# Reading the interface between a minibinder and a NIL domain

The binder covers the face of a β-sheet, along with adjoining loops and helical segments, on a NIL domain-containing protein from Verrucomicrobiota. This surface mixes aromatic and aliphatic side chains with charged ones, and the 87-residue minibinder meets it mainly with its own strands. All structures and effects described here come from computation, not from experiment.

Target sequence: MPSPKKKPAAPSDAKAEPKLPPDPRQSKSRLWLTFPAPLITRPVIWELGQKFKVVFNLRQVSVGKDIGIVCLELDGARSEIRAAINWLESLGIEVEPVEISVLES

Starting binder sequence: GHNNLYGKVNMLAKKGDKIEYVFIRVIPFGDKYVIHAYKEDKDGDIKSLAIKTAKTKKEAEKIVEEIIKEVKKEYDEVEILKYKFYN

Here is the predicted structure of the unmutated complex.
């Protein structure tokens, strides 16, 4: 998986730097993203990797003239994934969890 | 939130040894509805099958039924596991 190019948030006070604590709550979310036409040519996924501490993986891309649909996996802390989703929605991108079969091993 | 779904259909589709799940989702998007059909094979690979738009809920539901008919033509057996539309 490609490493995202992350930029740290500006510190507001002395960071209580978690001493790289083990975080068993690493989460993976598979999402359908639906892009309106104006956003099809914008490098949204690259921007996402710059803004949030998540690893992303493009699973499927279908792009037409009027609508783009992308299956995107995000791997990271739940709070980072939520922030990324909120940001995507603020751009006008529709975000929905991918439904996966219960029989998938 | 990011779970703005008007409708969904989940299907189990078989052809010979091939077993796949076929999904249809209908989302409101701007002033219209997007109807997106995709499949997942037994290895977890995902492929989009159709992306269509409709101006009304009724048109979207008609497109869903058309897609179900096409899936039934493609496979030997199709079982509807979920069929739900929301208000």
């Amino acid at each position: 998986m490609p490493s995202p190019k992350k930029k740290p948030a500006a510190p507001s006070d002395a960071k209580a730097e978690p001493k790289l604590p083990p975080d068993p709550r690493q989460s993976k979310s598979r999402l359908w993203l639906t892009f309106p036409a104006p956003l099809i040519t914008r490098p949204v996924i690259w921007e996402l990797g710059q803004k949030f501490k998540v690893v992303f993986n493009l699973r499927q891309v279908s792009v037409g003239k009027d609508i783009g649909i992308v299956c995107l996996e995000l791997d990271g802390a739940r709070s980072e994934i939520r922030a990324a989703i909120n940001w995507l929605e603020s751009l006008g991108i529709e975000v929905e969890p991918v439904e996966i079969s219960v029989l998938e091993s | 939130g990011h779970n703005n779904l008007y409708g969904k259909v989940n299907m189990l589709a078989k052809k010979g040894d091939k077993i796949e799940y076929v999904f249809i989702r209908v989302i409101p998007f701007g002033d219209k509805y997007v109807i997106h059909a995709y499949k997942e094979d037994k290895d977890g690979d995902i492929k989009s099958l159709a992306i269509k738009t409709a101006k009304t809920k009724k048109e979207a539901e008609k497109i869903v039924e058309e897609i179900i008919k096409e899936v039934k033509k493609e496979y030997d057996e199709v079982e509807i596991l979920k069929y739900k539309f929301y208000n």

Each round mutates the template, meaning the best binder so far, and is judged against it.

## Round 1

What does R25E + K47R do to the starting binder?

Prediction: The pair is predicted to be damaging. Binder Arg25, in strand 2, lies against target Trp32 and forms a salt bridge with Glu96. Glutamate gives up both and sits near the target's Glu99, so repulsion is a plausible cause, though the pair does not isolate it. Binder residue 47 only grazes target Gln60 in either form. The template stays.

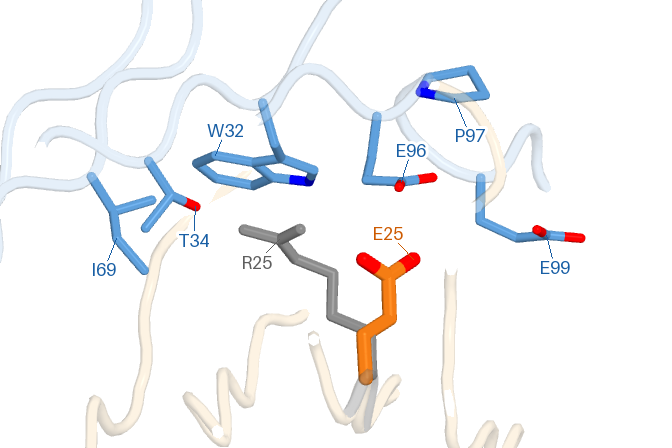
R25E near target Trp32, Glu96 and Glu99, with the old side chain gray, the new one orange and target residues blue. These views use one predicted model apiece and draw its polar contacts as dashes; the discussion ignores those that don't recur across predictions.

## Round 2

Does G1S, at the binder's N-terminus, matter?

Prediction: It is predicted to be tolerated, with no real change. Glycine and serine both just brush target Glu89 and Glu94, and serine adds only a faint touch on Val95. Gly1 is kept.

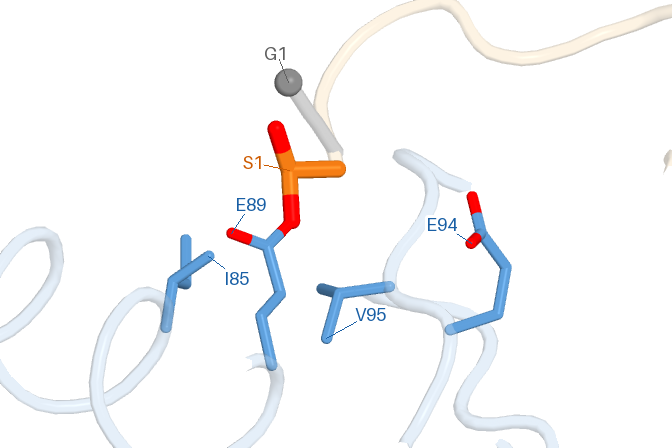
G1S beside target Glu89, Glu94 and Val95.

## Round 3

How does E40Q in strand 3 fare?

Prediction: This mutation is predicted to be advantageous. Either side chain makes only light contact around target Glu99, Ile100 and Ser101, while binder Gly44 gains a backbone hydrogen bond to target Arg30. Glutamine keeps glutamate's shape without its charge, which probably suits a spot beside an acidic residue. E40Q enters the template.

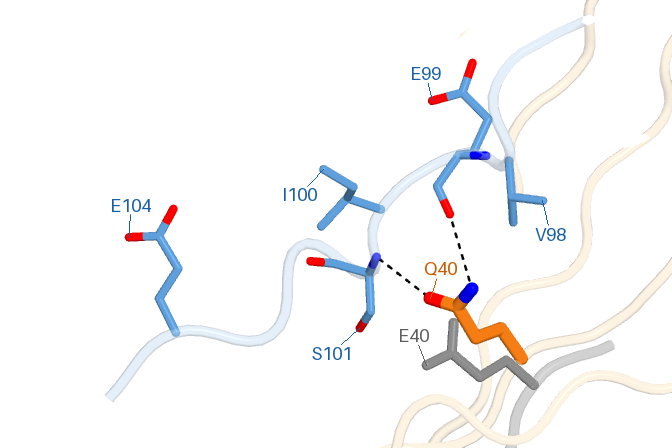
E40Q alongside target Val98, Glu99, Ile100 and Ser101.

## Round 4

What follows from shortening a strand 2 side chain with I27V?

Prediction: The shorter residue is predicted to be tolerated, leaving things about level. Valine rests against target Glu94 as isoleucine does, so the extra methyl group seems dispensable. The template retains Ile27.

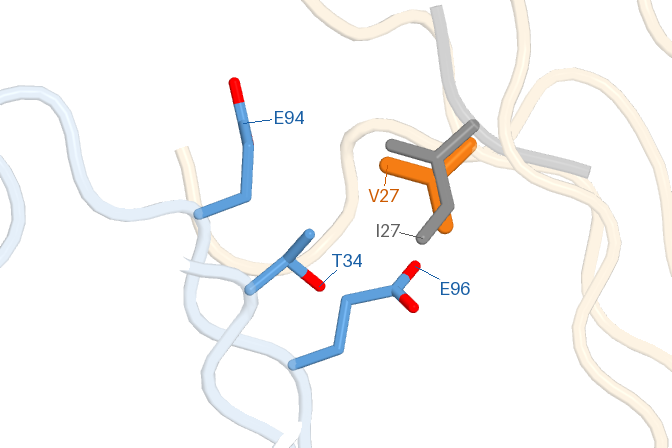
I27V with target Thr34, Glu94 and Glu96.

## Round 5

What is the effect of I51T in strand 4?

Prediction: Threonine here is predicted to be damaging. It still meets target Ile69, but a smaller, more polar side chain is probably a poorer partner for that hydrocarbon. Binder Tyr38 also loses a hydrogen bond to target Trp32. Ile51 remains.

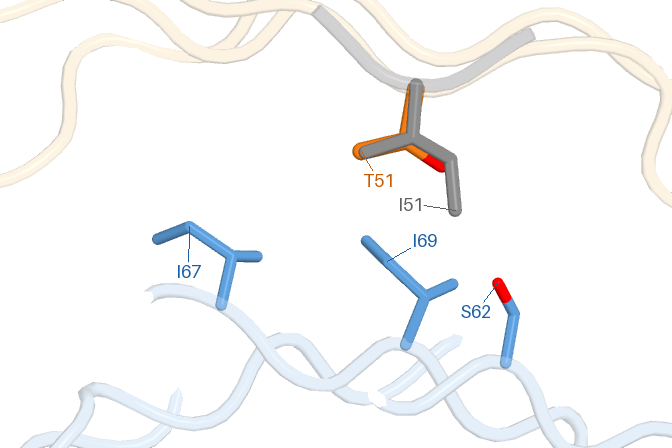
I51T facing target Ser62, Ile67 and Ile69.

## Round 6

How does the binder respond to Y38W + D45E?

Prediction: Together they are predicted to be severely damaging. Binder Tyr38, in strand 3, lies against target Trp32 and hydrogen-bonds to it and to the Glu99 backbone. Tryptophan keeps only the packing, and binder Lys8, Phe23 and Arg25 lose contacts too. In the binder's loop, Glu45 gains a salt bridge to target Arg59, evidently too little to compensate. Neither mutation is kept.

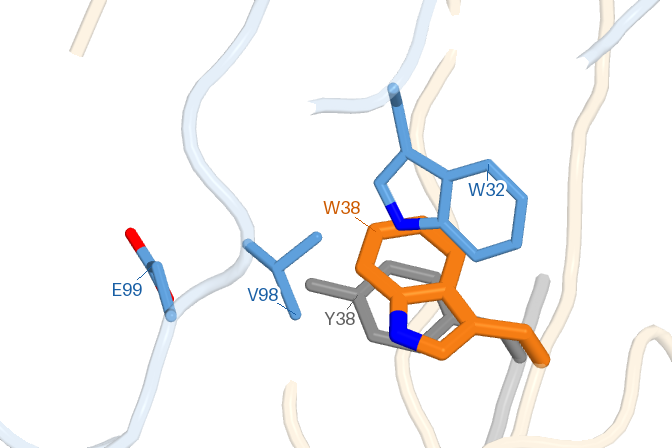
Y38W next to target Trp32, Val98 and Glu99.

## Round 7

What happens with I19E + G30D, in strand 2 and the loop after it?

Prediction: The combination is predicted to be damaging. Neither binder position has a lasting contact with the target before or after, so the contacts do not explain the result. The template is unchanged.

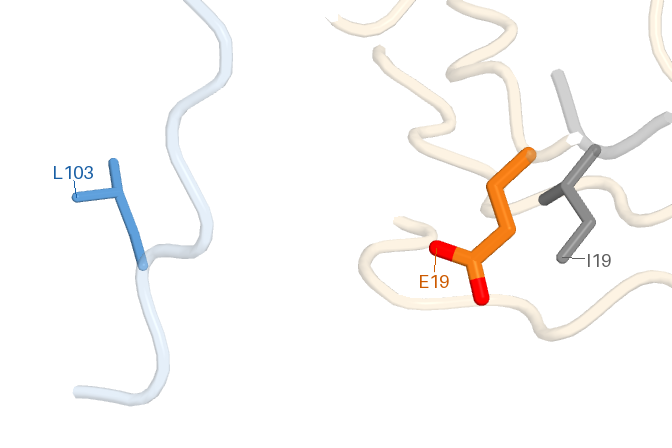
I19E with target Leu103.

## Round 8

What comes of I46P + S48I, in strand 4 and the loop before it?

Prediction: This pair is predicted to be advantageous. Binder Ile46 contacts target Trp32, whereas proline nestles against Trp32, Cys71 and Val98. Binder Ser48 hydrogen-bonds to target Gln60; isoleucine bonds to it through the backbone and lies against both Gln60 and Trp32. Fuller nonpolar cover around the tryptophan probably helps, though neither mutation can be credited alone. Elsewhere, binder Tyr21 and Phe23 reach target Ile100, and Arg25 gains a hydrogen bond to target Thr34. Both mutations join E40Q in the template.

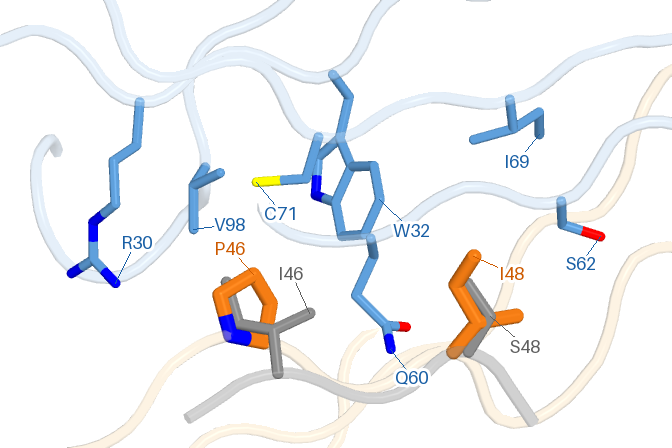
I46P + S48I around target Trp32, Gln60, Cys71 and Val98.

## Round 9

Where does F29H + I51M leave the design?

Prediction: The change is predicted to be highly damaging. Binder Phe29, in strand 2, spans target Thr34, Phe35, Pro36, Ile67 and Glu94. The smaller, more polar histidine holds only Pro36 and Ile67. Binder Met51 extends beyond target Ile69 to Ser62 and Ile67, but binder Arg25 loses its hold on Trp32, Thr34 and Glu94. Poorer filling at position 29 may be responsible, although methionine could contribute. Both are discarded.

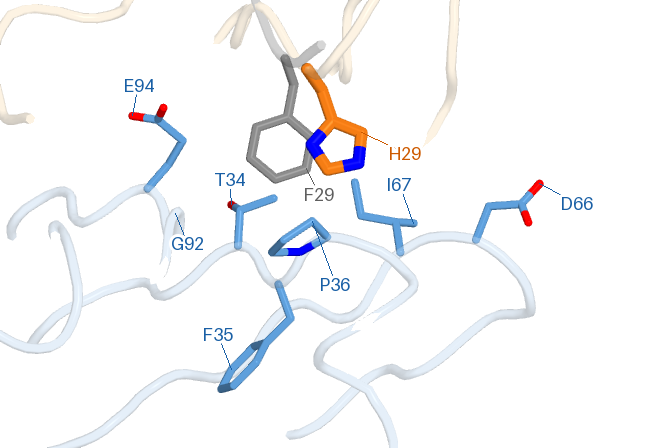
F29H against target Thr34, Phe35, Pro36, Ile67 and Glu94.

## Round 10

What does Y38W do by itself?

Prediction: Alone, it is predicted to be severely damaging. Tryptophan still meets target Trp32 but lacks the hydroxyl with which tyrosine can reach the Glu99 backbone. Binder Lys8 loses its salt bridge to Glu99, and Arg25 its contacts with target Trp32 and Thr34, suggesting that the larger ring also unsettles its neighbors. Tyr38 stays.

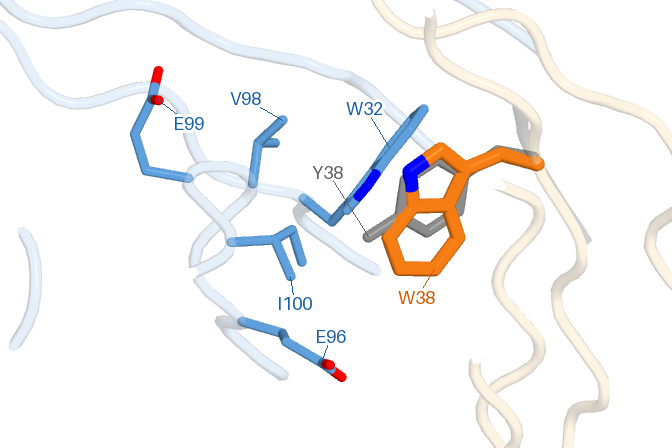
Y38W among target Trp32, Val98 and Glu99.

## Round 11

How does G1S fare on the current template?

Prediction: Serine is predicted to be tolerated, making no clear difference. Binder Gly1 now has a backbone hydrogen bond to target Glu89, whereas serine merely skims Glu89 and Val95. That terminal bond appears to matter little. The template keeps glycine.

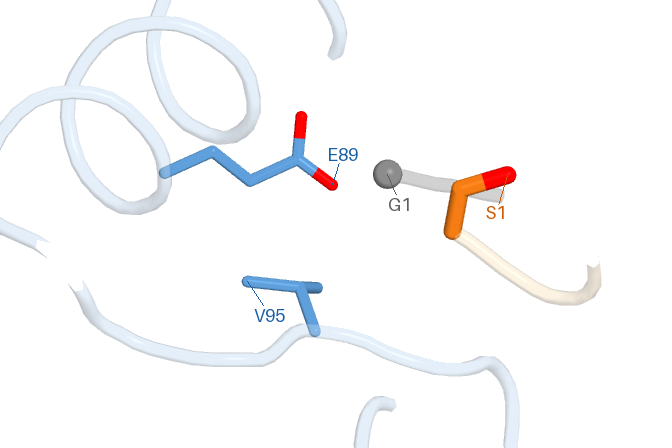
G1S near target Glu89 and Val95.

## Round 12

What is the result of removing a strand 2 hydroxyl with Y21F?

Prediction: Its removal is predicted to be tolerated, with essentially no change. Binder Tyr21 leans on target Ile100, while phenylalanine has no persistent partner, so this contact seems peripheral. Tyr21 is retained.

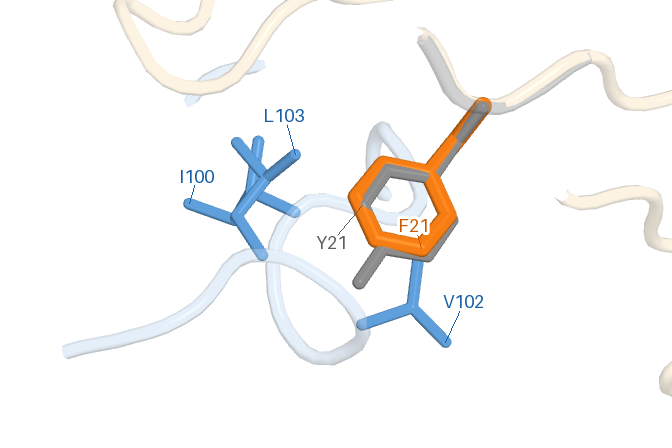
Y21F with target Ile100, Val102 and Leu103.

## Round 13

What does Y38W + D45E do now that the template carries Pro46 and Ile48?

Prediction: On this template the pair is predicted to be damaging. Binder Trp38 again lacks the hydrogen bond to the target's Glu99 backbone. Binder Asp45 now forms salt bridges with target Arg30 and Arg59, and glutamate keeps only the latter. The contacts leave it unclear why the penalty is milder than for Y38W alone. Neither is adopted.

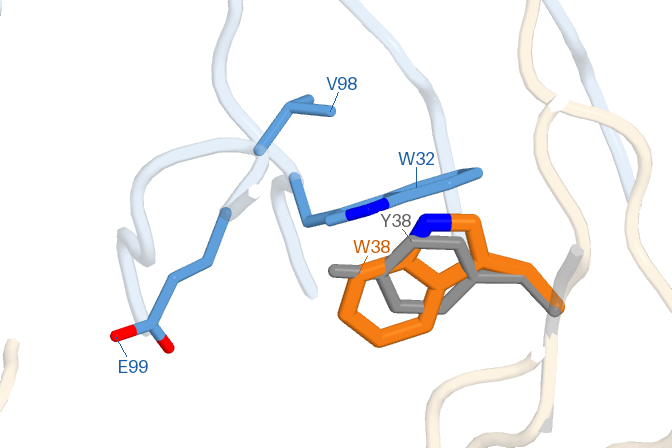
Y38W beside target Trp32, Val98 and Glu99.

## Round 14

How does R25Q + Q40E compare with the template?

Prediction: These mutations are predicted to be damaging. Binder Arg25 lies against target Trp32, hydrogen-bonds to Thr34 and forms salt bridges with Glu94 and Glu96; glutamine makes only glancing contacts. Binder Gln40 now rests on target Ile100 and hydrogen-bonds to its backbone, and glutamate does neither. Either loss could be responsible. The template stands.

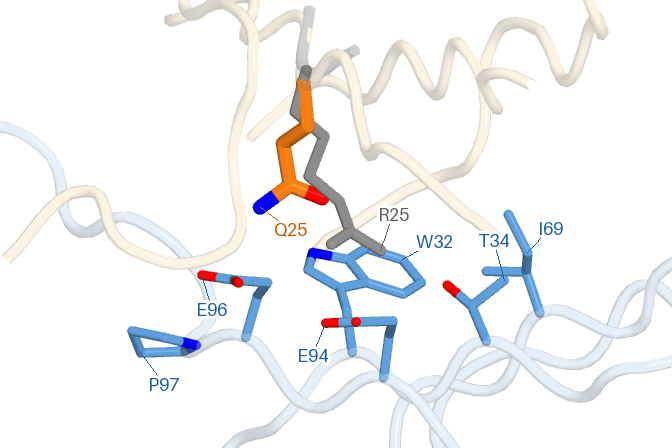
R25Q near target Trp32, Thr34, Glu94 and Glu96.

## Round 15

What about R25S as a single mutation?

Prediction: It is predicted to be tolerated, about matching the template. Serine replaces all of arginine's contacts with a hydrogen bond to target Glu96. The arginine's network therefore looks dispensable, perhaps because exposed salt bridges compete with water. This shifts suspicion in round 14 toward Q40E, and in round 1 toward the added negative charge. Arg25 is nevertheless kept.

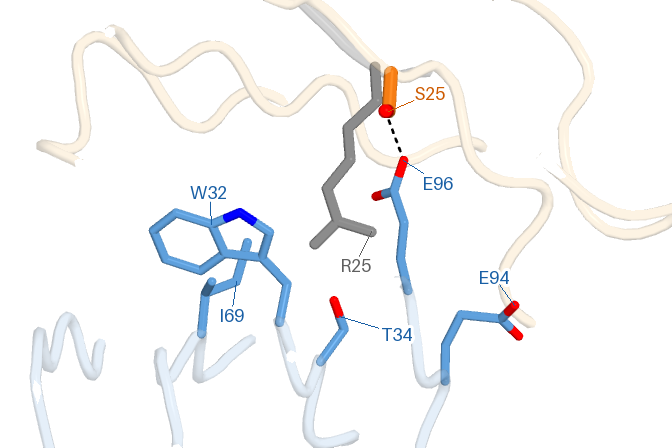
R25S facing target Trp32, Thr34, Glu94 and Glu96.

## Round 16

What is the outcome of F29M + I51E?

Prediction: The pair is predicted to be strongly damaging. Binder Met29 keeps target Thr34 and Pro36 but lets go of Phe35, Ile67 and Glu94. Binder Glu51 gains a hydrogen bond to target Ser62, yet brings a charge against Ile67 and Ile69. Losing the flat ring and shielding a carboxylate from water could both be costly. Neither is carried forward.

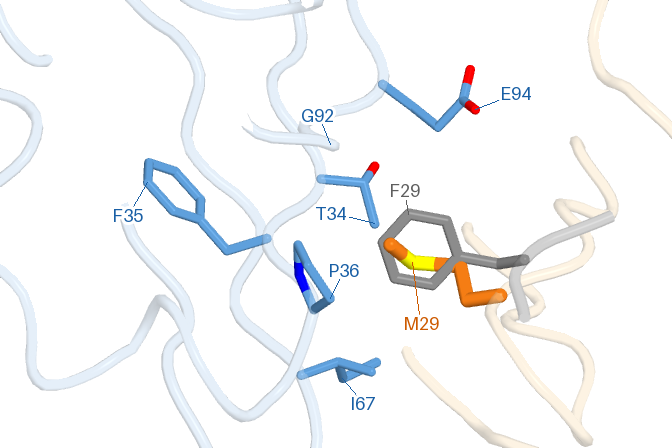
F29M beside target Thr34, Phe35, Pro36 and Ile67.

## Round 17

What does F29V + D41N do?

Prediction: This combination is predicted to be damaging. Valine reaches only target Pro36 and Ile67, and binder Arg25 loses its bonds to target Thr34 and Glu94. Binder loop residue 41 hardly meets target Ile100 in either form, which makes the lost ring the likelier cause. The template is left as it is.

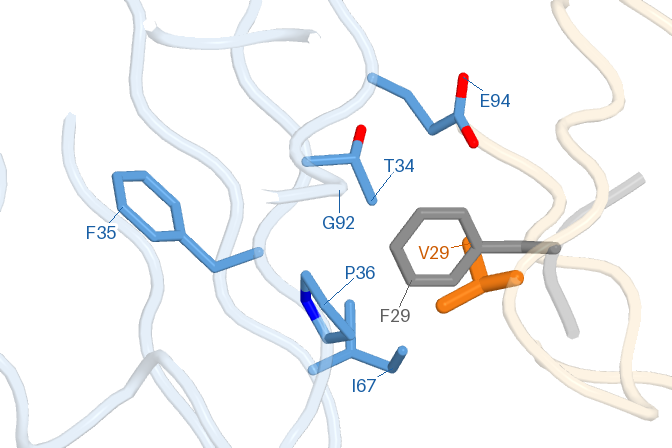
F29V with target Thr34, Phe35, Pro36, Ile67 and Glu94.

## Round 18

What happens when Q40E alone restores the starting residue?

Prediction: The reversal is predicted to be damaging. Glutamate gains a salt bridge with target Arg30 but gives up the packing and backbone hydrogen bond at Ile100, which binder Tyr21 and Phe23 also leave. Glutamine's amide can donate a hydrogen bond where a carboxylate cannot, a likely reason for the preference, along with the nearby charge of target Glu99. Gln40 stays.

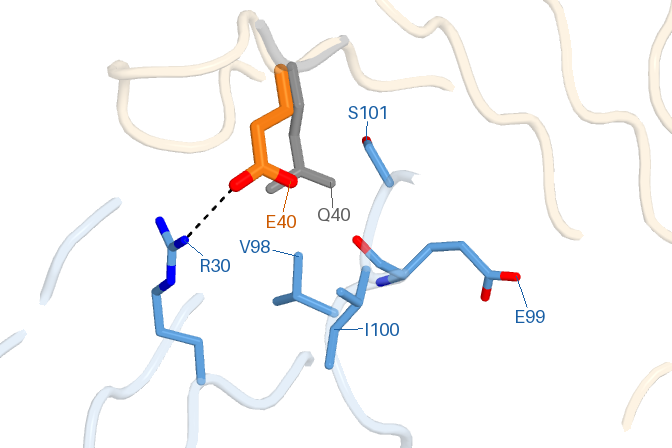
Q40E with target Arg30, Glu99 and Ile100.

## The resulting design

The best design carries E40Q + I46P + S48I. It is predicted to be far better than the starting binder, and its interface is modelled with confidence.

Final binder sequence: GHNNLYGKVNMLAKKGDKIEYVFIRVIPFGDKYVIHAYKQDKDGDPKILAIKTAKTKKEAEKIVEEIIKEVKKEYDEVEILKYKFYN

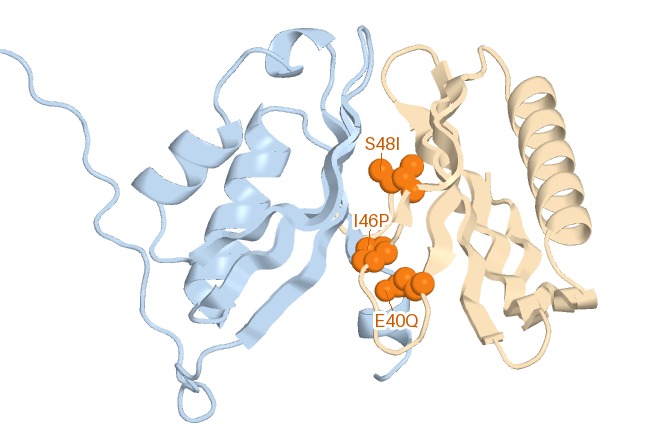
The whole final complex, with the target pale blue, the binder pale orange and the side chains that differ from the start as orange spheres.

## What this target wants from a binder

The predictions favor nonpolar cover around target Trp32, Cys71 and Val98, supplied by binder Pro46 and Ile48 as a pair, with His36 and Tyr38 also against the tryptophan. Along target Glu99 and Ile100, they favor neutral side chains that hydrogen-bond to the backbone: tyrosine at binder position 38 and glutamine at 40. Binder Lys8 and Asn10 also engage Glu99, but are untested.

Hydrophobic isoleucine is favored at binder position 51, opposite target Ile69. Phenylalanine appears best at 29, spanning target Thr34 to Pro36 and Ile67, although every replacement there comes with a second mutation. Binder positions 1, 21, 25 and 27 each accept a substitution without predicted gain.

The predictions argue against tryptophan at binder position 38, glutamate at 40 and probably 25, polar residues at 51, and smaller residues at 29. A new salt bridge is not enough reason to keep a mutation when it costs close packing or a hydrogen bond to the target's backbone.